Design review of an antibody Fv against a Lachnospiraceae DUF739 family protein

The starting design was an antibody Fv modelled against a largely helical face of a DUF739 family protein from Lachnospiraceae. All structures and outcomes described here are computed predictions, and none was tested by experiment.

Target sequence, possibly a single domain of the protein: MSLDFDFSMLRGKIREVCGSEGKFGKKMGWSQATLSAKLNGKVDFKQSEIIHACNILDISYSFVPVYFFTKKVSNSKQGV

Starting design: VH: EVQLVESGGGLVQPGGSLRLSCAASGFTISDPEIHWVRQAPGKGLEWVASIVYFQGKEYYADSVKGRFTISADTSKNTAYLQMNSLRAEDTAVYYCARLFMFYFRYWGQGTLVTVSS VL: DIQMTQSPSSLSASVGDRVTITCRASQRVDEDSTLAWYQQKPGKAPKLLIYSSSRLKSGVPSRFSGSRSGTDFTLTISSLQPEDFATYYCQQDYDGYLYTFGQGTKVEIK

The two are predicted to dock like this:
């Protein structure tokens, strides 16, 4: 089942810790294209990649759902 | 608790070799990176080498490239620094340190290497 | 080739003084810069104080602060305490692979 995830909190944490997404990508061993695909939800994170990212970013494993599994909420139109 | 314990330092003659060990506990050594940082007596800190297991790569400062080799044995949760062709300027306390992001959060207590005739 | 230049190399100060230490990166202007500050006492391993230029590590007293202006990074101790007499180092990465420390600043009791 394909799900659409919101990585905004992860992106914020990356900028706080690494200063840029590019430096985070270098630590993950990813090209710029791979980094973009991961953070835009085009390619799933592997379990090993989630563990590695948490270690780089000092994220407790109890917060994995918040950073990696937050589903995008559809913007629904308010009734007019 | 995260701990790093260095061992293997000692007195060695110029041109000699030593192997340093960094035994890790409280985390898996393959994640995150392990680094060696040295400090010559009365001098500042100098980064020496890193092993980045997730990338399968090792990095070295120019001052040690070709002479030092960093490695790790994940079954023993231990990193190593093989130091060959030692010179007097390699005399230092050698720390292993765990990198988080771009900074060294956890340090060992260091092991002294003295290179002298 | 990135160099980190700390100033001053040493200083003498009294308890209660405001102390400022500066670290300058050679000609690098990019958002990718990350900088940490470490405290080291004689015979001990370095201890992380500040990361990402201005963020205090948990347990570090609030009298320590870090700031950045361009390529200049500053560590400030607002009111020096007896336990703060130590040597301080800045540290930055080159591009995520190579790491550089400043030369150190020794803070001594006057």

Binder residues are labelled heavy or light, and numbering runs sequentially along each chain, without an antibody numbering scheme.

Much of the starting interface surrounded target K23, K26 and K27. Heavy E33 formed a salt bridge with target K27, which also hydrogen-bonded to light Y99 and the backbone of light G96. Light D93 paired with target K23, and heavy F102 lay against target C18, K23 and K27. Elsewhere, heavy CDR1 and CDR2 met the helix bearing target H52 and N55, while the light chain reached target E16 and S20.

The first candidate combined heavy F54→L, light D32→S and light R55→S. Heavy F54 had rested on target M28, E49 and H52, light D32 had hydrogen-bonded to target S20 and touched K23, and light R55 had formed a salt bridge with target E16. The set was predicted to weaken binding and was dropped. No reliable pose emerged. Losing the charged side chains may have mattered, but no single edit could be blamed.

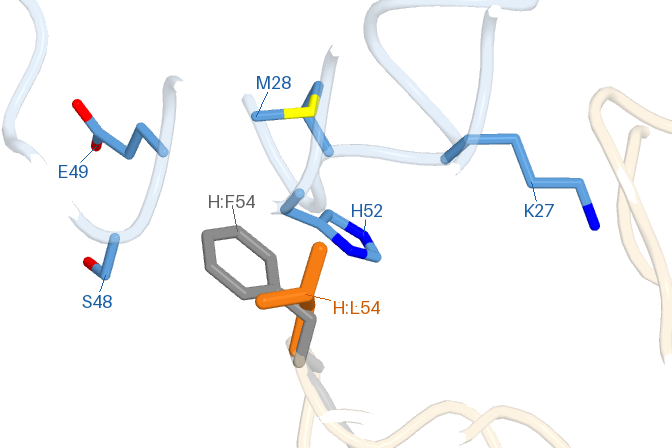
Heavy F54→L, laid onto the earlier pose, with the old side chain gray, the new one orange and target K27, M28, S48, E49 and H52 blue. In every panel, a dashed line is a polar contact in that particular model; the text goes by what most predictions agree on, which may be fewer bonds.

The next candidate made heavy F54→V alone, replacing the ring that lay on target M28, E49 and H52. It was expected to be a weaker binder, so the starting design stayed. The complex could not be placed with confidence, leaving it a guess that the short, branched valine fitted poorly where the flat ring had been.

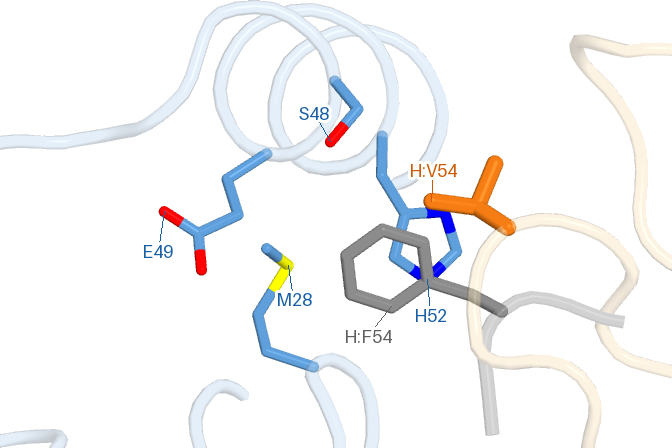
Heavy F54→V beside target M28, S48, E49 and H52.

Heavy D31→N, F100→I and M101→R came together. Heavy D31 had hydrogen-bonded to target N55, heavy F100 had leaned on target D58, and heavy M101 on target V17 and L57. These edits were predicted to boost binding, giving a new best design so far. Heavy R101 kept the methionine's contacts, reached target D58 and formed a salt bridge with target E16, although it sat near the like charge of target K13. Heavy I100 still met target D58, and heavy N31 only grazed target I51, H52 and N55. Arginine plausibly suited a nonpolar patch flanked by acids, though its contribution was not isolated.

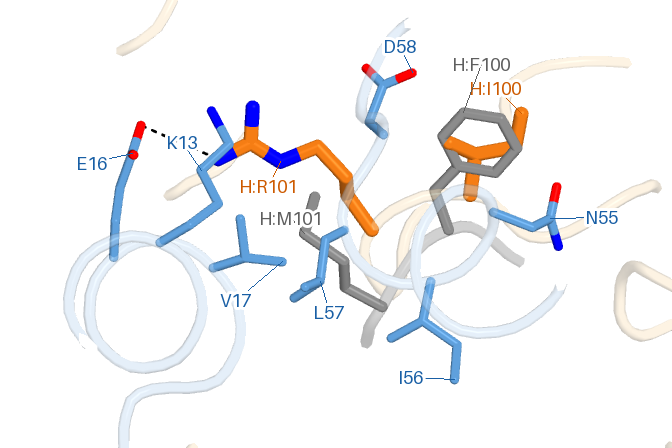
Heavy M101→R and F100→I near target K13, E16, V17, L57 and D58.

On that background, heavy F54→A removed the ring from target M28, E49 and H52. The edit was predicted to be advantageous and was carried forward. Alanine still touched target M28 and H52, but no longer E49. A methyl group may have let the loop settle with less strain. Small size alone was an incomplete explanation, since valine had fared worse than phenylalanine in the starting design.

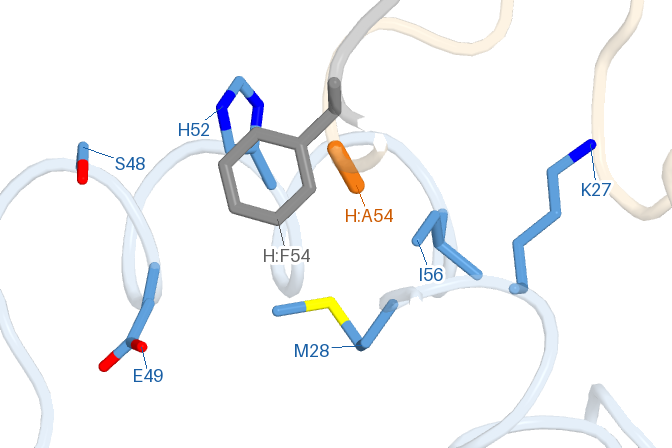
Heavy F54→A with target M28, E49, H52 and their neighbors.

Another candidate joined heavy Y53→H and A54→I to light D95→L. Heavy Y53 had brushed target H52, heavy A54 had touched target M28 and H52, and light D95 had formed a salt bridge with target K26. The combination was predicted to destabilize the complex and was set aside. Heavy H53 found no lasting contact, heavy I54 met target S48 and H52, and light L95 only skimmed target K23 and K26. Heavy Q55 also lost its hydrogen bond to the target K26 backbone, and heavy R101 a salt bridge it had by then made with target D58. These polar losses probably contributed.

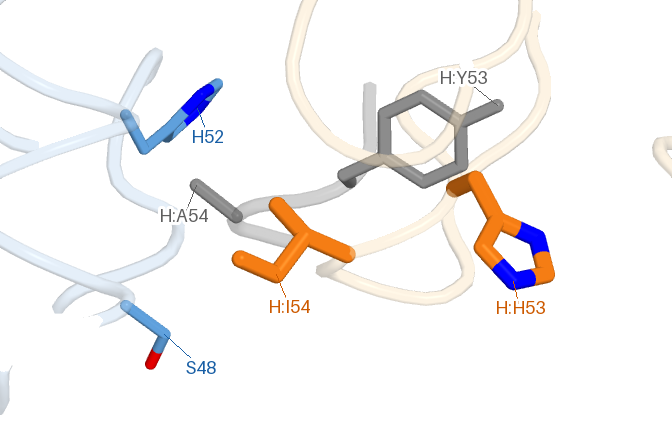
Heavy A54→I and Y53→H near target S48 and H52, with the old binder laid onto the new pose.

Heavy A54→L was then tried alone, at the contact with target M28 and H52. It was predicted to diminish binding, and alanine stayed. Leucine touched only target H52, while heavy Q55 picked up target M28. Every candidate with a branched aliphatic residue at heavy position 54 had now lost ground, suggesting that this shape fitted the site poorly.

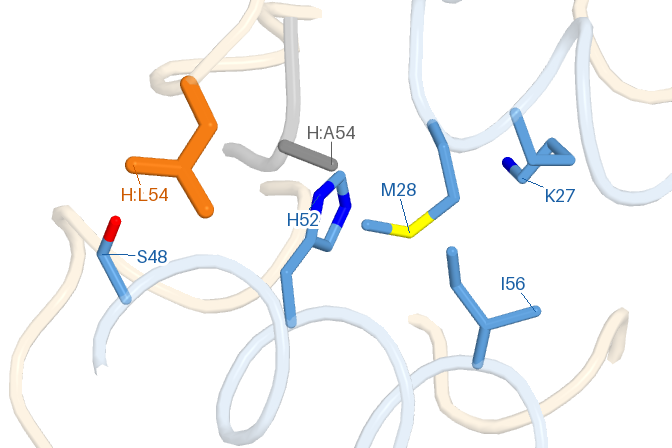
Heavy A54→L among target K27, M28, S48, H52 and I56.

Light G96→P changed a glycine whose backbone hydrogen-bonded to target K27. This was predicted to be severely damaging and was not kept. Proline lay against target K27 without that bond. Light Y97 and heavy F102 gained contacts, but heavy Q55 lost its bond to target K26 and heavy R101 its salt bridge with target E16. Proline's restricted backbone probably could not reproduce the turn that glycine allowed.

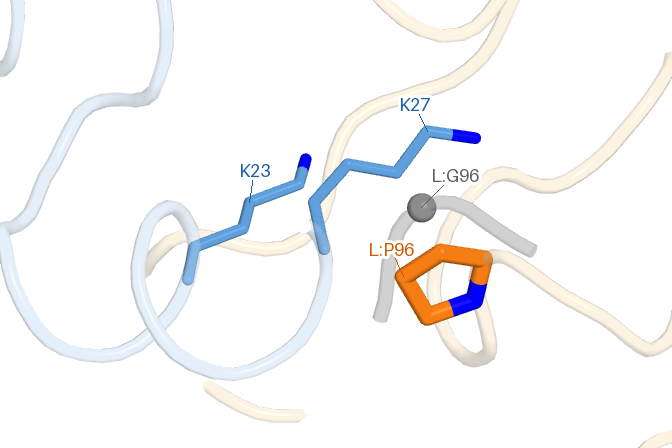
Light G96→P next to target K23 and K27.

The following candidate carried heavy S30→F, heavy F102→Y and light D93→F. Heavy S30 had grazed target N55, heavy F102 had covered target V17, C18, K23 and K27, and light D93 had paired with target K23. It was expected to be a weaker binder than the best design so far and was discarded. The pose shifted, with heavy CDR1 gaining contacts at target I51 and H52. Heavy Y102 retained only target C18 and K27, and light F93 rested on target K27. Both positions had let go of target K23, a likely cost that could not be divided among the edits.

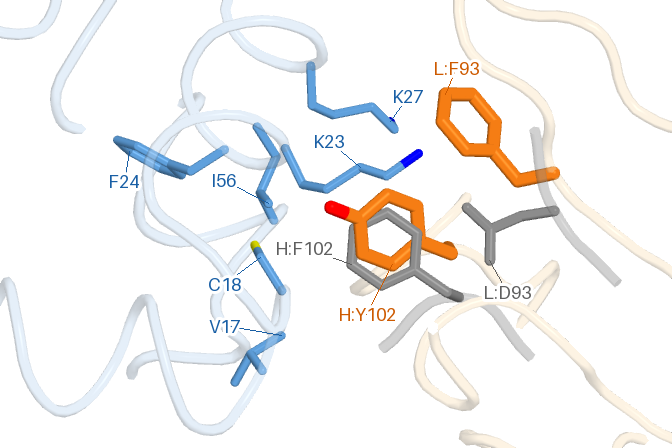
Heavy F102→Y and light D93→F with target V17, C18, K23, F24, K27 and I56.

Heavy N31→V, heavy E33→Y and light D32→I were also tried as a group. Heavy N31 had lightly touched target H52 and N55, and heavy E33 had held its salt bridge with target K27. Light D32 had lain along target G19, S20 and K23, hydrogen-bonding to the latter two. The group was predicted to weaken binding greatly and was rejected. In a shifted pose, heavy V31 had no steady partner, heavy Y33 hydrogen-bonded to target H52 and touched N55, and light I32 met only target G19. The new contacts apparently did not repay the loss of both acids.

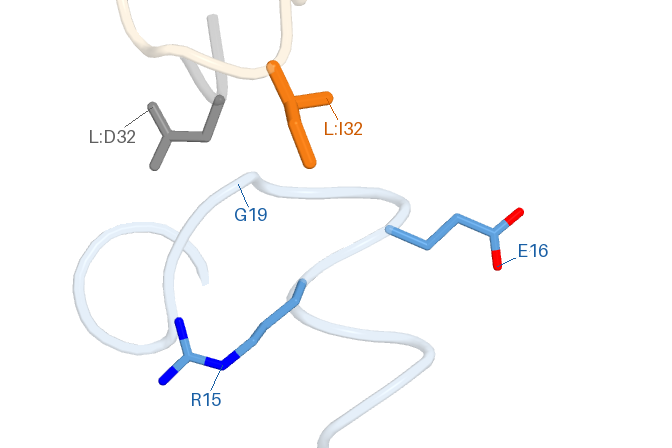
Light D32→I near target R15, E16 and G19, with the old binder laid onto the new pose.

Heavy E33→Y by itself replaced the acidic partner of target K27. It was predicted to destabilize the complex sharply, and glutamate was retained. There was no dependable pose to inspect, but this edit alone sufficed for a large setback, probably because tyrosine could not balance the lysine's charge.

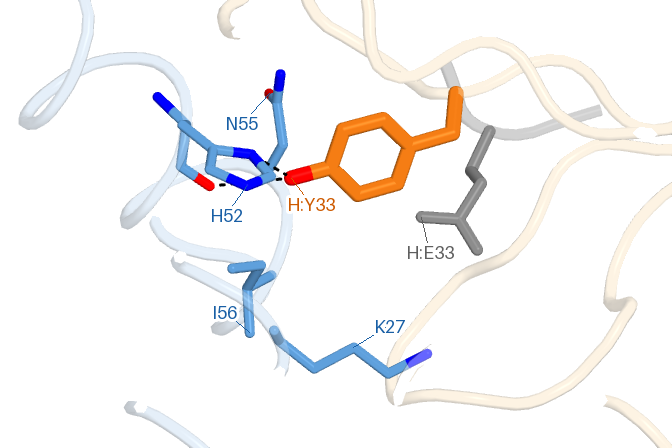
Heavy E33→Y with target K27, H52, N55 and I56.

Next came heavy Q55→M, heavy K57→R and light Y97→G. Heavy Q55 had hydrogen-bonded to the target K26 backbone and touched target G29, heavy K57 had made no consistent contact, and light Y97 by then only brushed target K27. Together the edits were predicted to strengthen binding, and the candidate became the best design so far. Heavy M55 lay across target S48, E49 and H52, while heavy R57 hydrogen-bonded to the target M28 backbone and covered G29. Light G97 remained marginal. Heavy E33 and V52 also gained contact with target H52, as heavy A54 lost it. The rearranged packing may have outweighed losing the light D95 salt bridge and the light G96 hydrogen bond, although the credit belonged to the set.

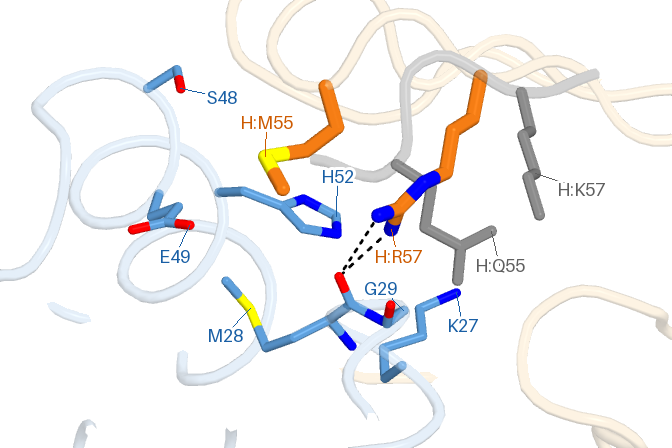
Heavy Q55→M and K57→R near target M28, G29, S48, E49 and H52, with the old binder laid onto the new pose.

Light G97→N added a side chain where glycine had scarcely reached target K27. The edit was predicted to stabilize the complex and was adopted. Asparagine hydrogen-bonded to target K27 and the backbone of target K26, though heavy F102 lost touch with target V17. A compact amide, able both to donate and to accept hydrogen bonds, seemed well matched to this helix end.

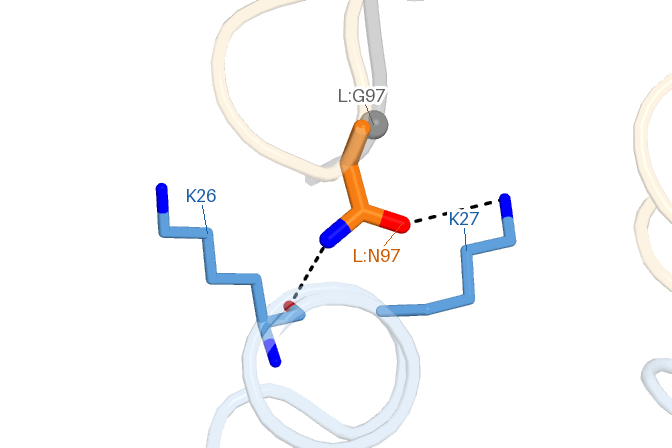
Light G97→N beside target K26 and K27.

Heavy E33→D shortened the acid that paired with target K27 and rested on target H52. The candidate was expected to be a much weaker binder and went no further. Aspartate made no salt bridge and only grazed target H52. Light N97 also lost its bond to target K27, although light G96 regained one. Charge alone appeared insufficient without the reach of glutamate's extra methylene.

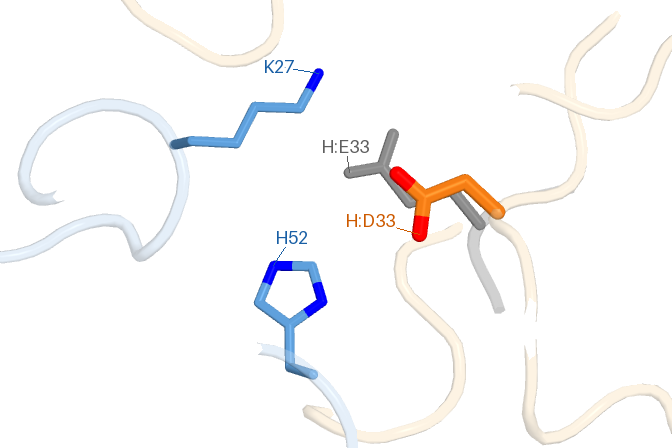
Heavy E33→D with target K27 and H52.

Heavy F102→V replaced the ring lying across target C18, K23 and K27. It was predicted to diminish binding substantially, so phenylalanine stayed. Valine reached only target K27. Light D32 lost its packing against target K23, light T34 its hydrogen bond to that lysine, and light N97 its bond to target K27. The ring may have held the lysines' nonpolar stems in place for their polar partners.

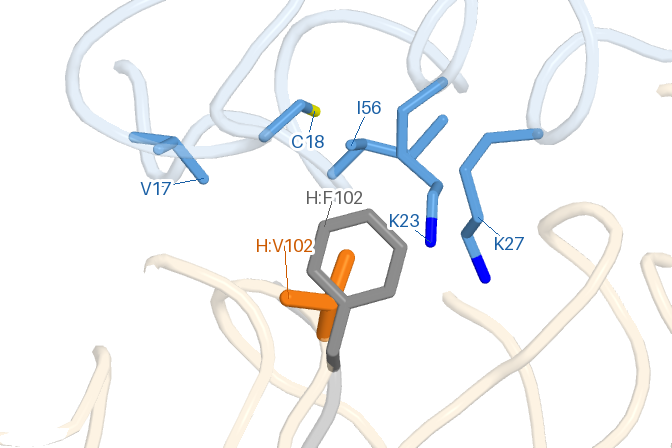
Heavy F102→V among target V17, C18, K23, K27 and I56.

Heavy F102→P altered the same contact with target C18, K23 and K27. It was predicted to be highly damaging and was not adopted. No trustworthy pose was obtained, so contacts could not explain the result, but proline would remove the aromatic surface and might distort heavy CDR3.

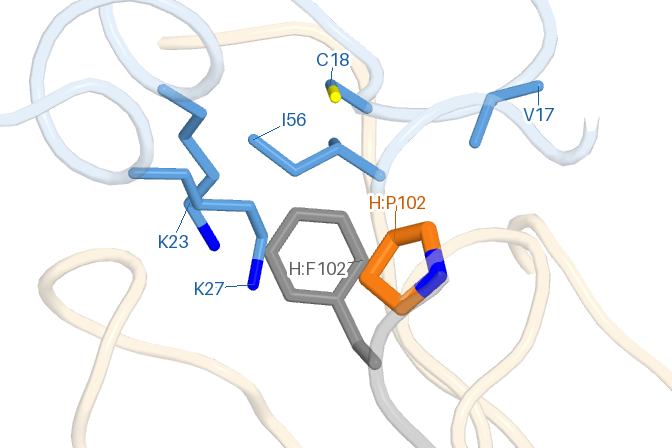
Heavy F102→P near target V17, C18, K23, K27 and I56.

The best design overall was the candidate that introduced light N97, and it was expected to be a far stronger binder than the starting design. Its net edits were heavy D31→N, F54→A, Q55→M, K57→R, F100→I and M101→R, with light Y97→N. Confidence in its modelled interface was moderate.

Final design: VH: EVQLVESGGGLVQPGGSLRLSCAASGFTISNPEIHWVRQAPGKGLEWVASIVYAMGREYYADSVKGRFTISADTSKNTAYLQMNSLRAEDTAVYYCARLIRFYFRYWGQGTLVTVSS VL: DIQMTQSPSSLSASVGDRVTITCRASQRVDEDSTLAWYQQKPGKAPKLLIYSSSRLKSGVPSRFSGSRSGTDFTLTISSLQPEDFATYYCQQDYDGNLYTFGQGTKVEIK

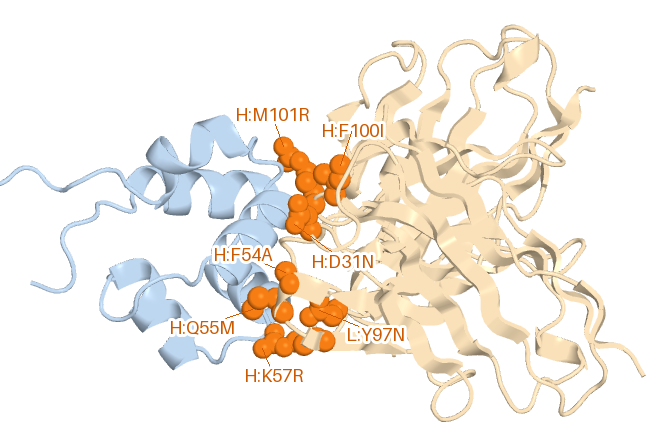
The whole final complex, with the target pale blue, the binder pale orange and side chains that differ from the start as orange spheres.

The predictions favored a binder that enclosed target K23 and K27 with both packing and polar partners. The clearest preferences were for a long acid, glutamate, at heavy 33, a phenylalanine ring at heavy 102 and a flexible glycine at light 96. A small amide at light 97 added hydrogen bonds to target K26 and K27. Light D32 and D93 engaged target K23, but were changed only in groups, so the case for keeping them was less direct. Light T34 and Y99 completed this network and were never varied.

Around that core, the predictions favored alanine at heavy 54. With support only from combined edits, they also favored methionine at heavy 55 against the target H52 helix, arginine at heavy 57 for the target M28 backbone, and arginine at heavy 101, which ended up lying on target V17 and paired with target D58. They argued against branched aliphatic residues at heavy 54, a shorter acid or tyrosine at heavy 33, valine or proline at heavy 102, and proline at light 96.